# Reshaping a nanobody against ribosomal protein uS8c

A loop phenylalanine offers an aromatic ring among the many arginines and lysines of this site on the target, eukaryotic small ribosomal subunit protein uS8c. All structures and binding effects described here are computed, not measured.

Target sequence: MVRVSVLNDALKSMYNAEKRGKRQVMIRPSSKVIIKFLIVMQRHGYIGEFEYVDDHRAGKIVVELNGRLNKCGVISPRFDVGVKEIEGWTARLLPSRQFGYIVLTTSAGIMDHEEARRKNVGGKVLGFFY

Starting nanobody: QVQLVESGGALVQPGGSLRLSCAASGFTSSIDLMRWYRQAPGKEREWVAAIDLRRGSTTYEDSVKGRFTISRDDARNTVYLQMNSLKPEDTAVYYCAAVTPKPRRGSSVKSYSRHWGQGTQVTVSS

Predicted complex (target, then binder):
């Protein structure tokens, strides 16, 4: 899927920039999925502020980096995950049970695994960050 | 305000070992994460290792896995980088950085600042 490739490129750019200690990174193109993924990361403090810039095309996003992000990535393919299966995915993808987040796409929107459990919804695994 | 002082940089022969220290002072109880970065001449800075001070989790850049170990002394607010099997490619200025929460009011969004030390020179040369 082209949109999975776009999200993967965005997360790789962020990871590479953070590894270099950069203050910010530019993501091109933007997408609704990327923005929603970034909102989840920002809520937990893994990135700073970000700004969408309308370039009259697919847009771009400037993201502030703060040194909190250790790694992020896309999971492909997007496996189906029920609510009861979330814990197993956290054990496989995250360094520990209380460190990092899995991002899901659900019928109620894109959210982290803790929100998905609270809302008792499953969905598809989109990616992770820690 | 958090202040960081690196020490332990030296000239060593290939295959040698060296331990770097990053001593934190000031408001150190707020530090969530410590990282080592390095910058070789003419190259961009790159991270080397990190330790989450609340959880104890460690991460490493691929080229140093198995050779470098990050650790901490909680009583002294000091983080160490033990570097073994050193190679000429490890020659760089090594920096530590601390990640601390920013003050926030009325917001559910967490925010963090990064603070840098001054650096310590490591040279691996025959």
């Amino acid at each position: 899927m082209v949109r999975v490739s776009v999200l993967n490129d965005a997360l790789k750019s962020m990871y590479n920039a953070e590894k270099r200690g950069k203050r910010q990174v530019m993501i091109r193109p933007s997408s609704k999925v990327i923005i929603k993924f970034l909102i989840v990361m920002q809520r937990h403090g893994y990135i700073g502020e970000f700004e969408y810039v309308d370039d009259h095309r697919a847009g771009k996003i400037v993201v502030e980096l703060n040194g909190r992000l250790n790694k992020c990535g896309v999971i492909s393919p997007r496996f189906d995950v029920g609510v009861k299966e979330i814990e197993g995915w956290t054990a496989r993808l995250l360094p520990s049970r209380q460190f990092g987040y899995i991002v899901l796409t659900t019928s109620a929107g894109i959210m982290d695994h803790e929100e998905a459990r609270r809302k008792n919804v499953g969905g598809k695994v989109l990616g992770f960050f820690y | 305000q958090v202040q960081l002082v690196e020490s332990g940089g030296a000239l060593v022969q290939p295959g040698g070992s060296l331990r770097l220290s990053c001593a934190a002072s000031g408001f150190t109880s707020s530090i969530d994460l410590m990282r080592w970065y390095r910058q070789a001449p003419g190259k961009e800075r790159e991270w080397v290792a990190a330790i989450d001070l609340r959880r104890g989790s460690t991460t490493y850049e691929d080229s140093v896995k198995g050779r470098f170990t990050i650790s901490r002394d909680d009583a002294r607010n000091t983080v160490y980088l033990q570097m073994n099997s050193l190679k000429p490619e490890d020659t760089a200025v090594y920096y530590c950085a601390a990640v601390t929460p920013k003050p926030r009011r009325g917001s559910s969004v967490k925010s963090y600042s990064r603070h840098w030390g001054q650096g310590t020179q490591v040279t691996v040369s025959s």

Numbering is sequential along each chain and follows no antibody scheme. At the start, the binder's CDR2 rests on target Phe99, while CDR3 reaches target Glu18, Gln42 to Gly45, and Asn66 to Arg68.

## Variant 1: S57V + K110P

What happens when valine replaces a CDR2 serine and proline replaces a CDR3 lysine?

Result: Predicted affinity rises, and this variant becomes the running best. Binder Val57 packs against target Phe99, which serine only grazes. Binder position 110 trades target His44 for Arg43 and Gly45. Covering the ring or removing a positive charge near an arginine could each help.

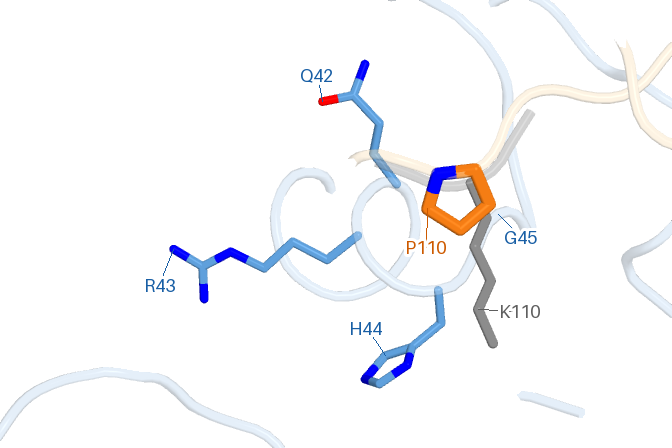
K110P beside target Gln42 to Gly45, with the old side chain gray, the new one orange and target residues blue. The close-ups each come from a single predicted structure, whose polar contacts are dashed; only those that persist from model to model count as bonds in the text.

## Variant 2: D52Y + Y112T

How does the binder fare with a tyrosine added to CDR2 and one removed from CDR3?

Result: The modelled interface deteriorates, so neither substitution stays. Binder Tyr52 adds hydrogen bonds to target Asn70 and the Arg68 backbone. Binder Thr112 hydrogen-bonds to target Asn66 but loses Gly45. The new bonds may not repay the lost ring packing.

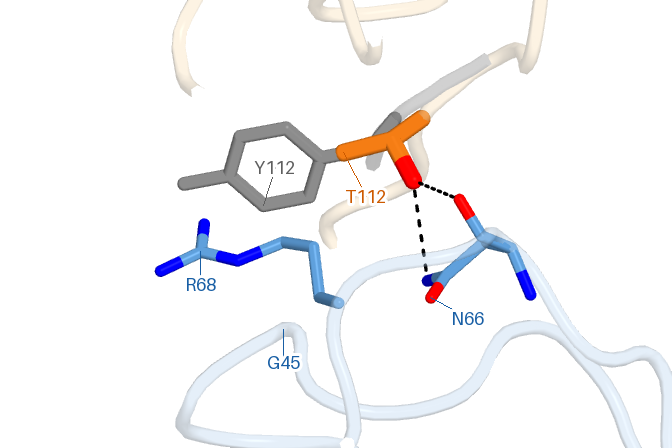
Y112T with target Gly45, Asn66 and Arg68.

## Variant 3: V109L + Y112Q

What do leucine and glutamine do in CDR3?

Result: The predicted effect is negative, and the running best stands. Binder Gln112 keeps only target Asn66 among tyrosine's partners, while binder Leu109 loosens the contact with target Gln42. Thinner packing at either position could be responsible.

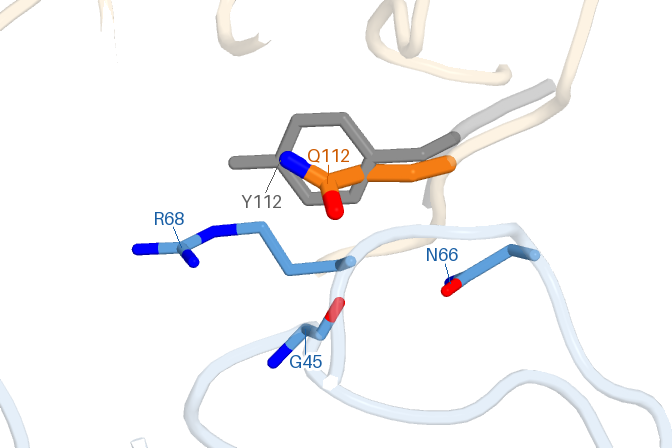
Y112Q near target Gly45, Asn66 and Arg68.

## Variant 4: R55K + S113G

What follows from lysine in CDR2 and glycine in CDR3?

Result: The pair is predicted to be tolerated, with no clear gain, and is not kept. Binder Lys55 preserves the hydrogen bond to the target's Gln98 backbone, though it leaves Phe99. Binder position 113 only brushes target Asn66 either way.

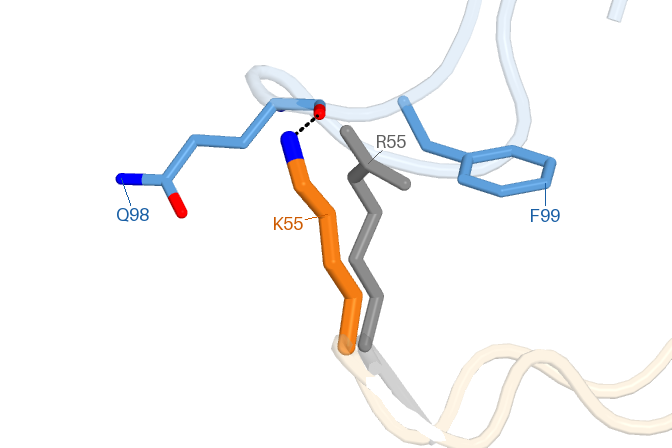
R55K with target Gln98 and Phe99.

## Variant 5: V57I + R114Y

What if binder Val57 grows to isoleucine and Arg114 becomes aromatic?

Result: Predicted affinity falls sharply, and both are discarded. In the running best, Arg114 forms a salt bridge with target Glu18, hydrogen-bonds to the Lys22 backbone and lies against Gly21, Asn66 and Gly67. The variant cannot be placed reliably, so its contacts are unknown.

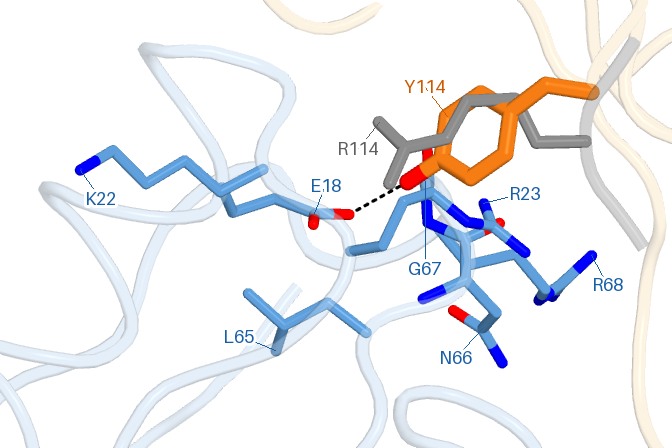
R114Y amid target Glu18, Lys22, Asn66 and Gly67.

## Variant 6: R55M + R114H

How do methionine and histidine compare with two binder arginines?

Result: They are predicted to be very damaging and are dropped. Binder His114 still meets target Asn66 and Gly67 but loses Glu18, Gly21 and Lys22. Binder Met55 gives up the hydrogen bond to target Gln98. New salt bridges elsewhere apparently do not compensate.

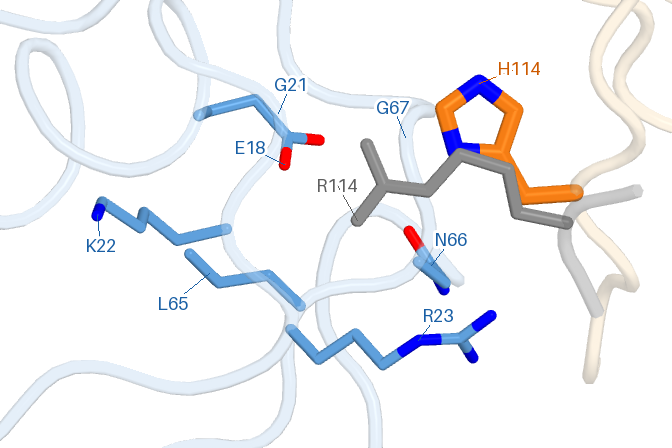
R114H with target Glu18, Gly21, Lys22 and Asn66.

## Variant 7: P110Y + R114H

What does the same histidine do alongside tyrosine at binder position 110?

Result: The predicted effect is strongly negative, leaving the running best in place. No dependable bound arrangement emerges to explain it. Histidine is now common to two large losses, though neither isolates it.

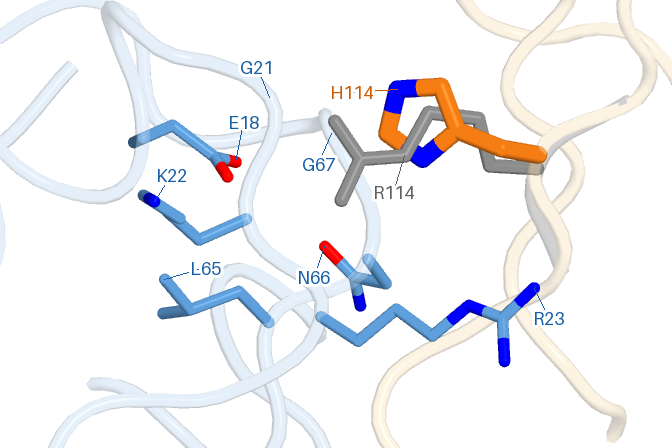
R114H, laid onto the earlier design's pose, near target Glu18, Gly21 and Asn66.

## Variant 8: T59S + Y112L

What comes of serine in CDR2 and leucine in CDR3?

Result: Predicted affinity falls steeply, and neither is retained. The variant's placement is uncertain. Beforehand, binder Thr59 hardly reaches target Asn70 while binder Tyr112 packs broadly, so the missing ring is the likelier cause.

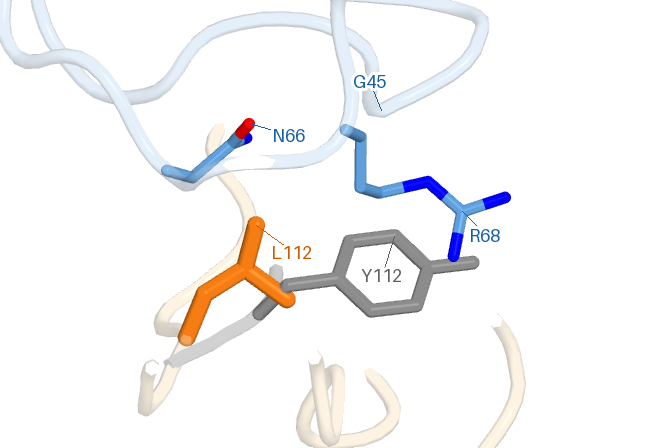
Y112L beside target Gly45, Asn66 and Arg68.

## Variant 9: P110E + Y112M

How does CDR3 respond to an acid and a flexible hydrophobic side chain?

Result: The modelled interface deteriorates greatly, so the pair is set aside. Binder Glu110 only skims target Gln42 and Gly45, losing proline's packing, and binder Met112 holds target Asn66 alone. The acid finds no salt bridge despite nearby target Arg43.

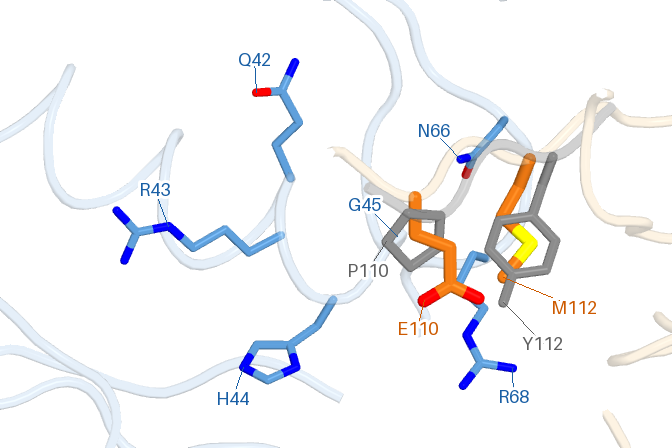
Y112M and P110E with target Gln42 to Gly45, Asn66 and Arg68.

## Variant 10: L33F + T59L

What do larger hydrophobic residues in CDR1 and CDR2 bring?

Result: The modelled interface improves, and both join the running best. Binder Leu59 nestles against target Asn70, Pro95, Phe99 and Tyr130, a largely nonpolar patch that threonine scarcely reaches. Binder Phe33 turns a glancing contact with target Arg68 into packing. Either or both may supply the gain.

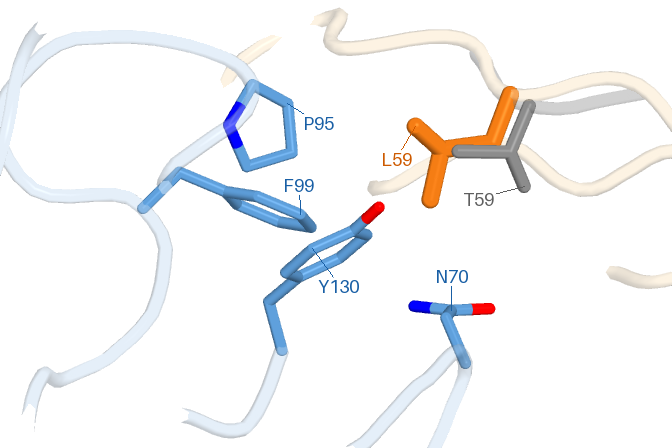
T59L with target Asn70, Pro95, Phe99 and Tyr130.

## Variant 11: D52S + R114K

What if binder Asp52 loses its charge while position 114 stays positive?

Result: A large fall in predicted affinity rules the pair out. Binder Lys114 keeps the salt bridge to target Glu18 but loses arginine's backbone hydrogen bonds and packing. Binder Ser52 largely lets go of target Phe99. The bridge alone seems insufficient here.

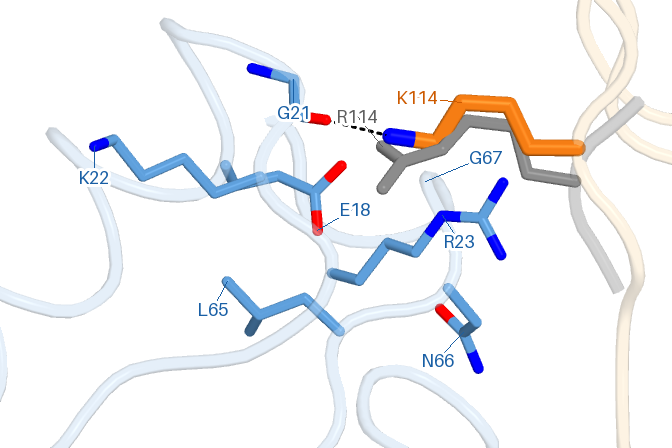
R114K near target Glu18, Gly21, Lys22 and Gly67.

## Variant 12: F33P + L59T

What happens with proline in CDR1 and threonine back at binder position 59?

Result: This is predicted to be highly damaging and is not adopted. Binder Pro33 still meets target Arg68, but binder Thr59 vacates the patch around target Pro95 and Tyr130. That suggests leucine matters, although proline may also strain CDR1.

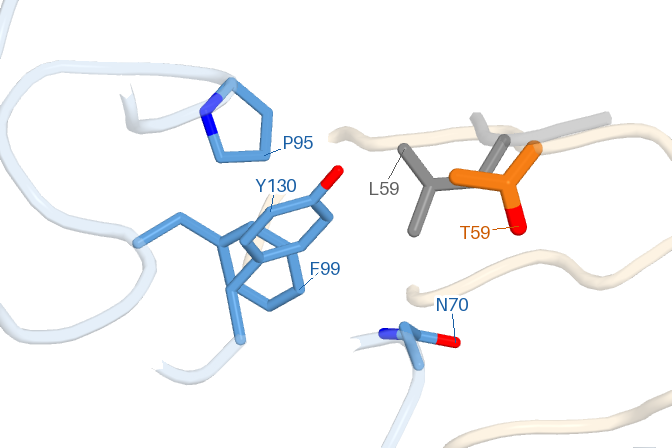
L59T with target Asn70, Pro95, Phe99 and Tyr130.

## Variant 13: Y112D + R114S

How do two small polar residues serve in CDR3?

Result: The predicted effect is severely negative, and the running best holds. Two broadly contacting side chains disappear together, a plausible cause, but there is no trustworthy model of the complex to confirm it.

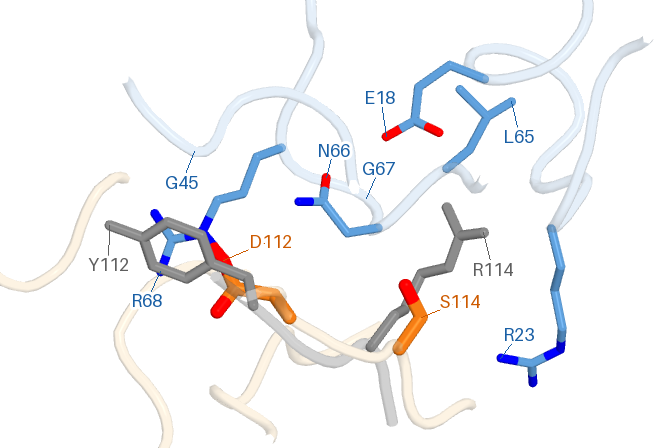
R114S and Y112D with target Glu18, Gly45, Asn66 and Arg68.

## Variant 14: V109T + R114I

What do the branched residues threonine and isoleucine do in CDR3?

Result: Predicted affinity is about unchanged, so the running best remains. Binder Ile114 retains only target Asn66, while binder Thr109 settles against target Gln42 and Arg43. The contacts do not fully explain this tolerance, but it suggests that the salt bridge from binder position 114 is not indispensable.

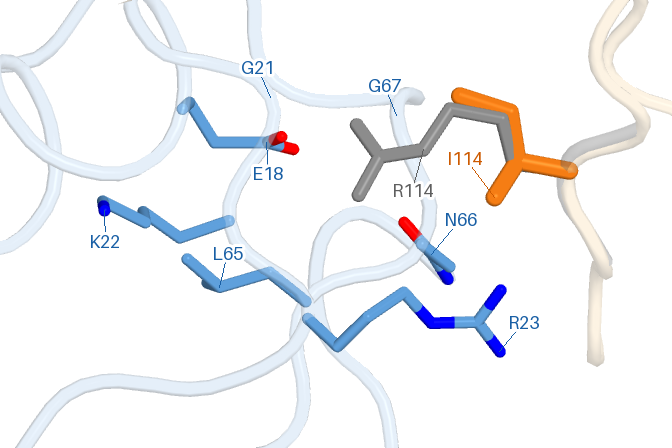
R114I amid target Glu18, Gly21, Asn66 and Gly67.

## Variant 15: K102H + R114E

What follows when CDR3 becomes less positive?

Result: Predicted affinity falls a long way, and both are left behind. Binder Lys102 has no stable target contact to lose, whereas binder Glu114 could repel target Glu18. Without a reliable placement, this remains an inference.

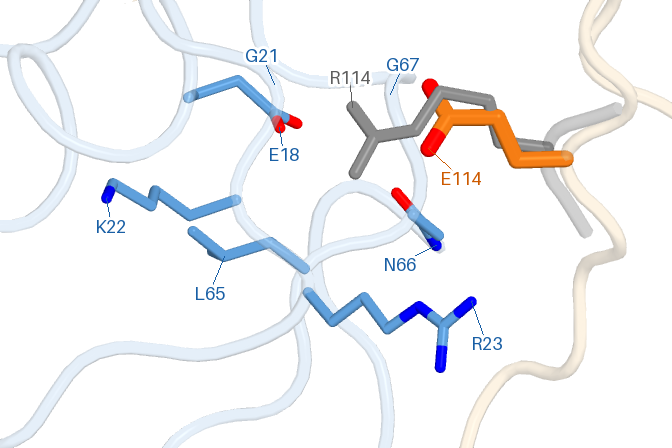
R114E, laid onto the earlier design's pose, near target Glu18, Lys22 and Asn66.

## Variant 16: R55G + V109I

What if a CDR2 arginine shrinks to glycine and a CDR3 valine gains a carbon?

Result: The pair is predicted to be advantageous and is carried forward. Binder Ile109 presses against target Arg43, which valine only grazes. Binder Gly55 removes a positive charge near target Arg68, but binder Arg54 now sits close instead, so any relief of repulsion may be partial.

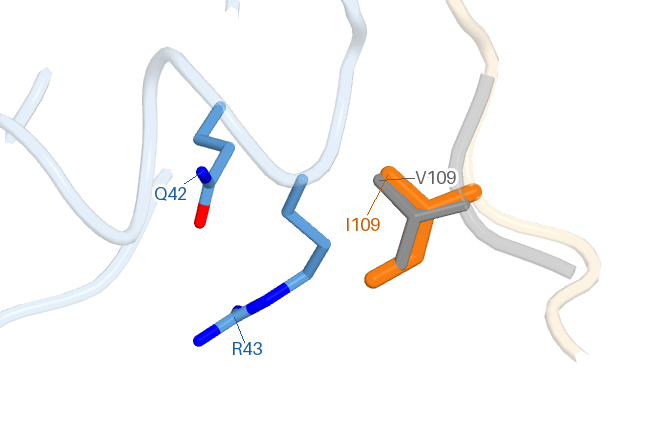
V109I beside target Gln42 and Arg43.

## What this target wants

Variant 16 is the overall best, carrying L33F + R55G + S57V + T59L + V109I + K110P. Its interface is confidently modelled, and its predicted binding is far better than the starting nanobody's.

Final sequence: QVQLVESGGALVQPGGSLRLSCAASGFTSSIDFMRWYRQAPGKEREWVAAIDLRGGVTLYEDSVKGRFTISRDDARNTVYLQMNSLKPEDTAVYYCAAVTPKPRRGSSIPSYSRHWGQGTQVTVSS

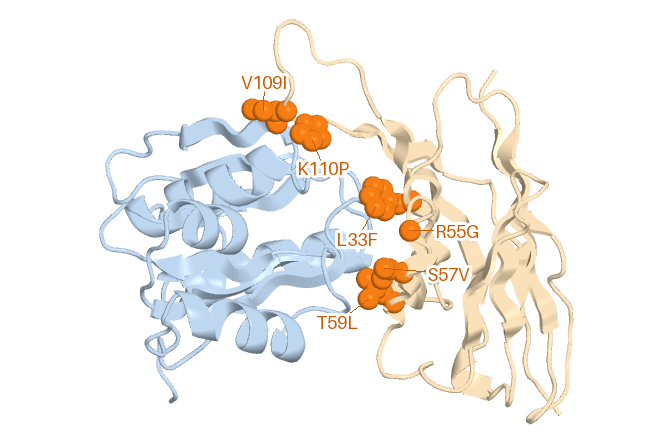
The final complex, with the target pale blue, the binder pale orange and side chains that differ from the start as orange spheres.

The predictions favor hydrophobic binder residues around target Phe99, namely Val57 and Leu59. They also favor binder Phe33 against target Arg68, and binder Ile109 and Pro110 against target Arg43 and His44. All arrive through paired substitutions, so individual credit is uncertain.

Several contacts persist untested. Binder Arg35 hydrogen-bonds to target Gly67, Leu69 and Asn70, and binder Glu44 pairs with target Arg20 and Lys22. The framework aromatics Tyr37, Trp47 and Trp116 cover target Lys19 and Gly21.

In CDR3, the predictions favor keeping the broad ring of Tyr112, since every variant replacing it loses ground. They also favor Arg114, which combines charge, backbone hydrogen bonds and packing; among its replacements, only isoleucine, together with V109T, is tolerated. They argue against shrinking binder positions 59 and 112, placing an acid near target Glu18 and, more tentatively, crowding positive charge beside target Arg68.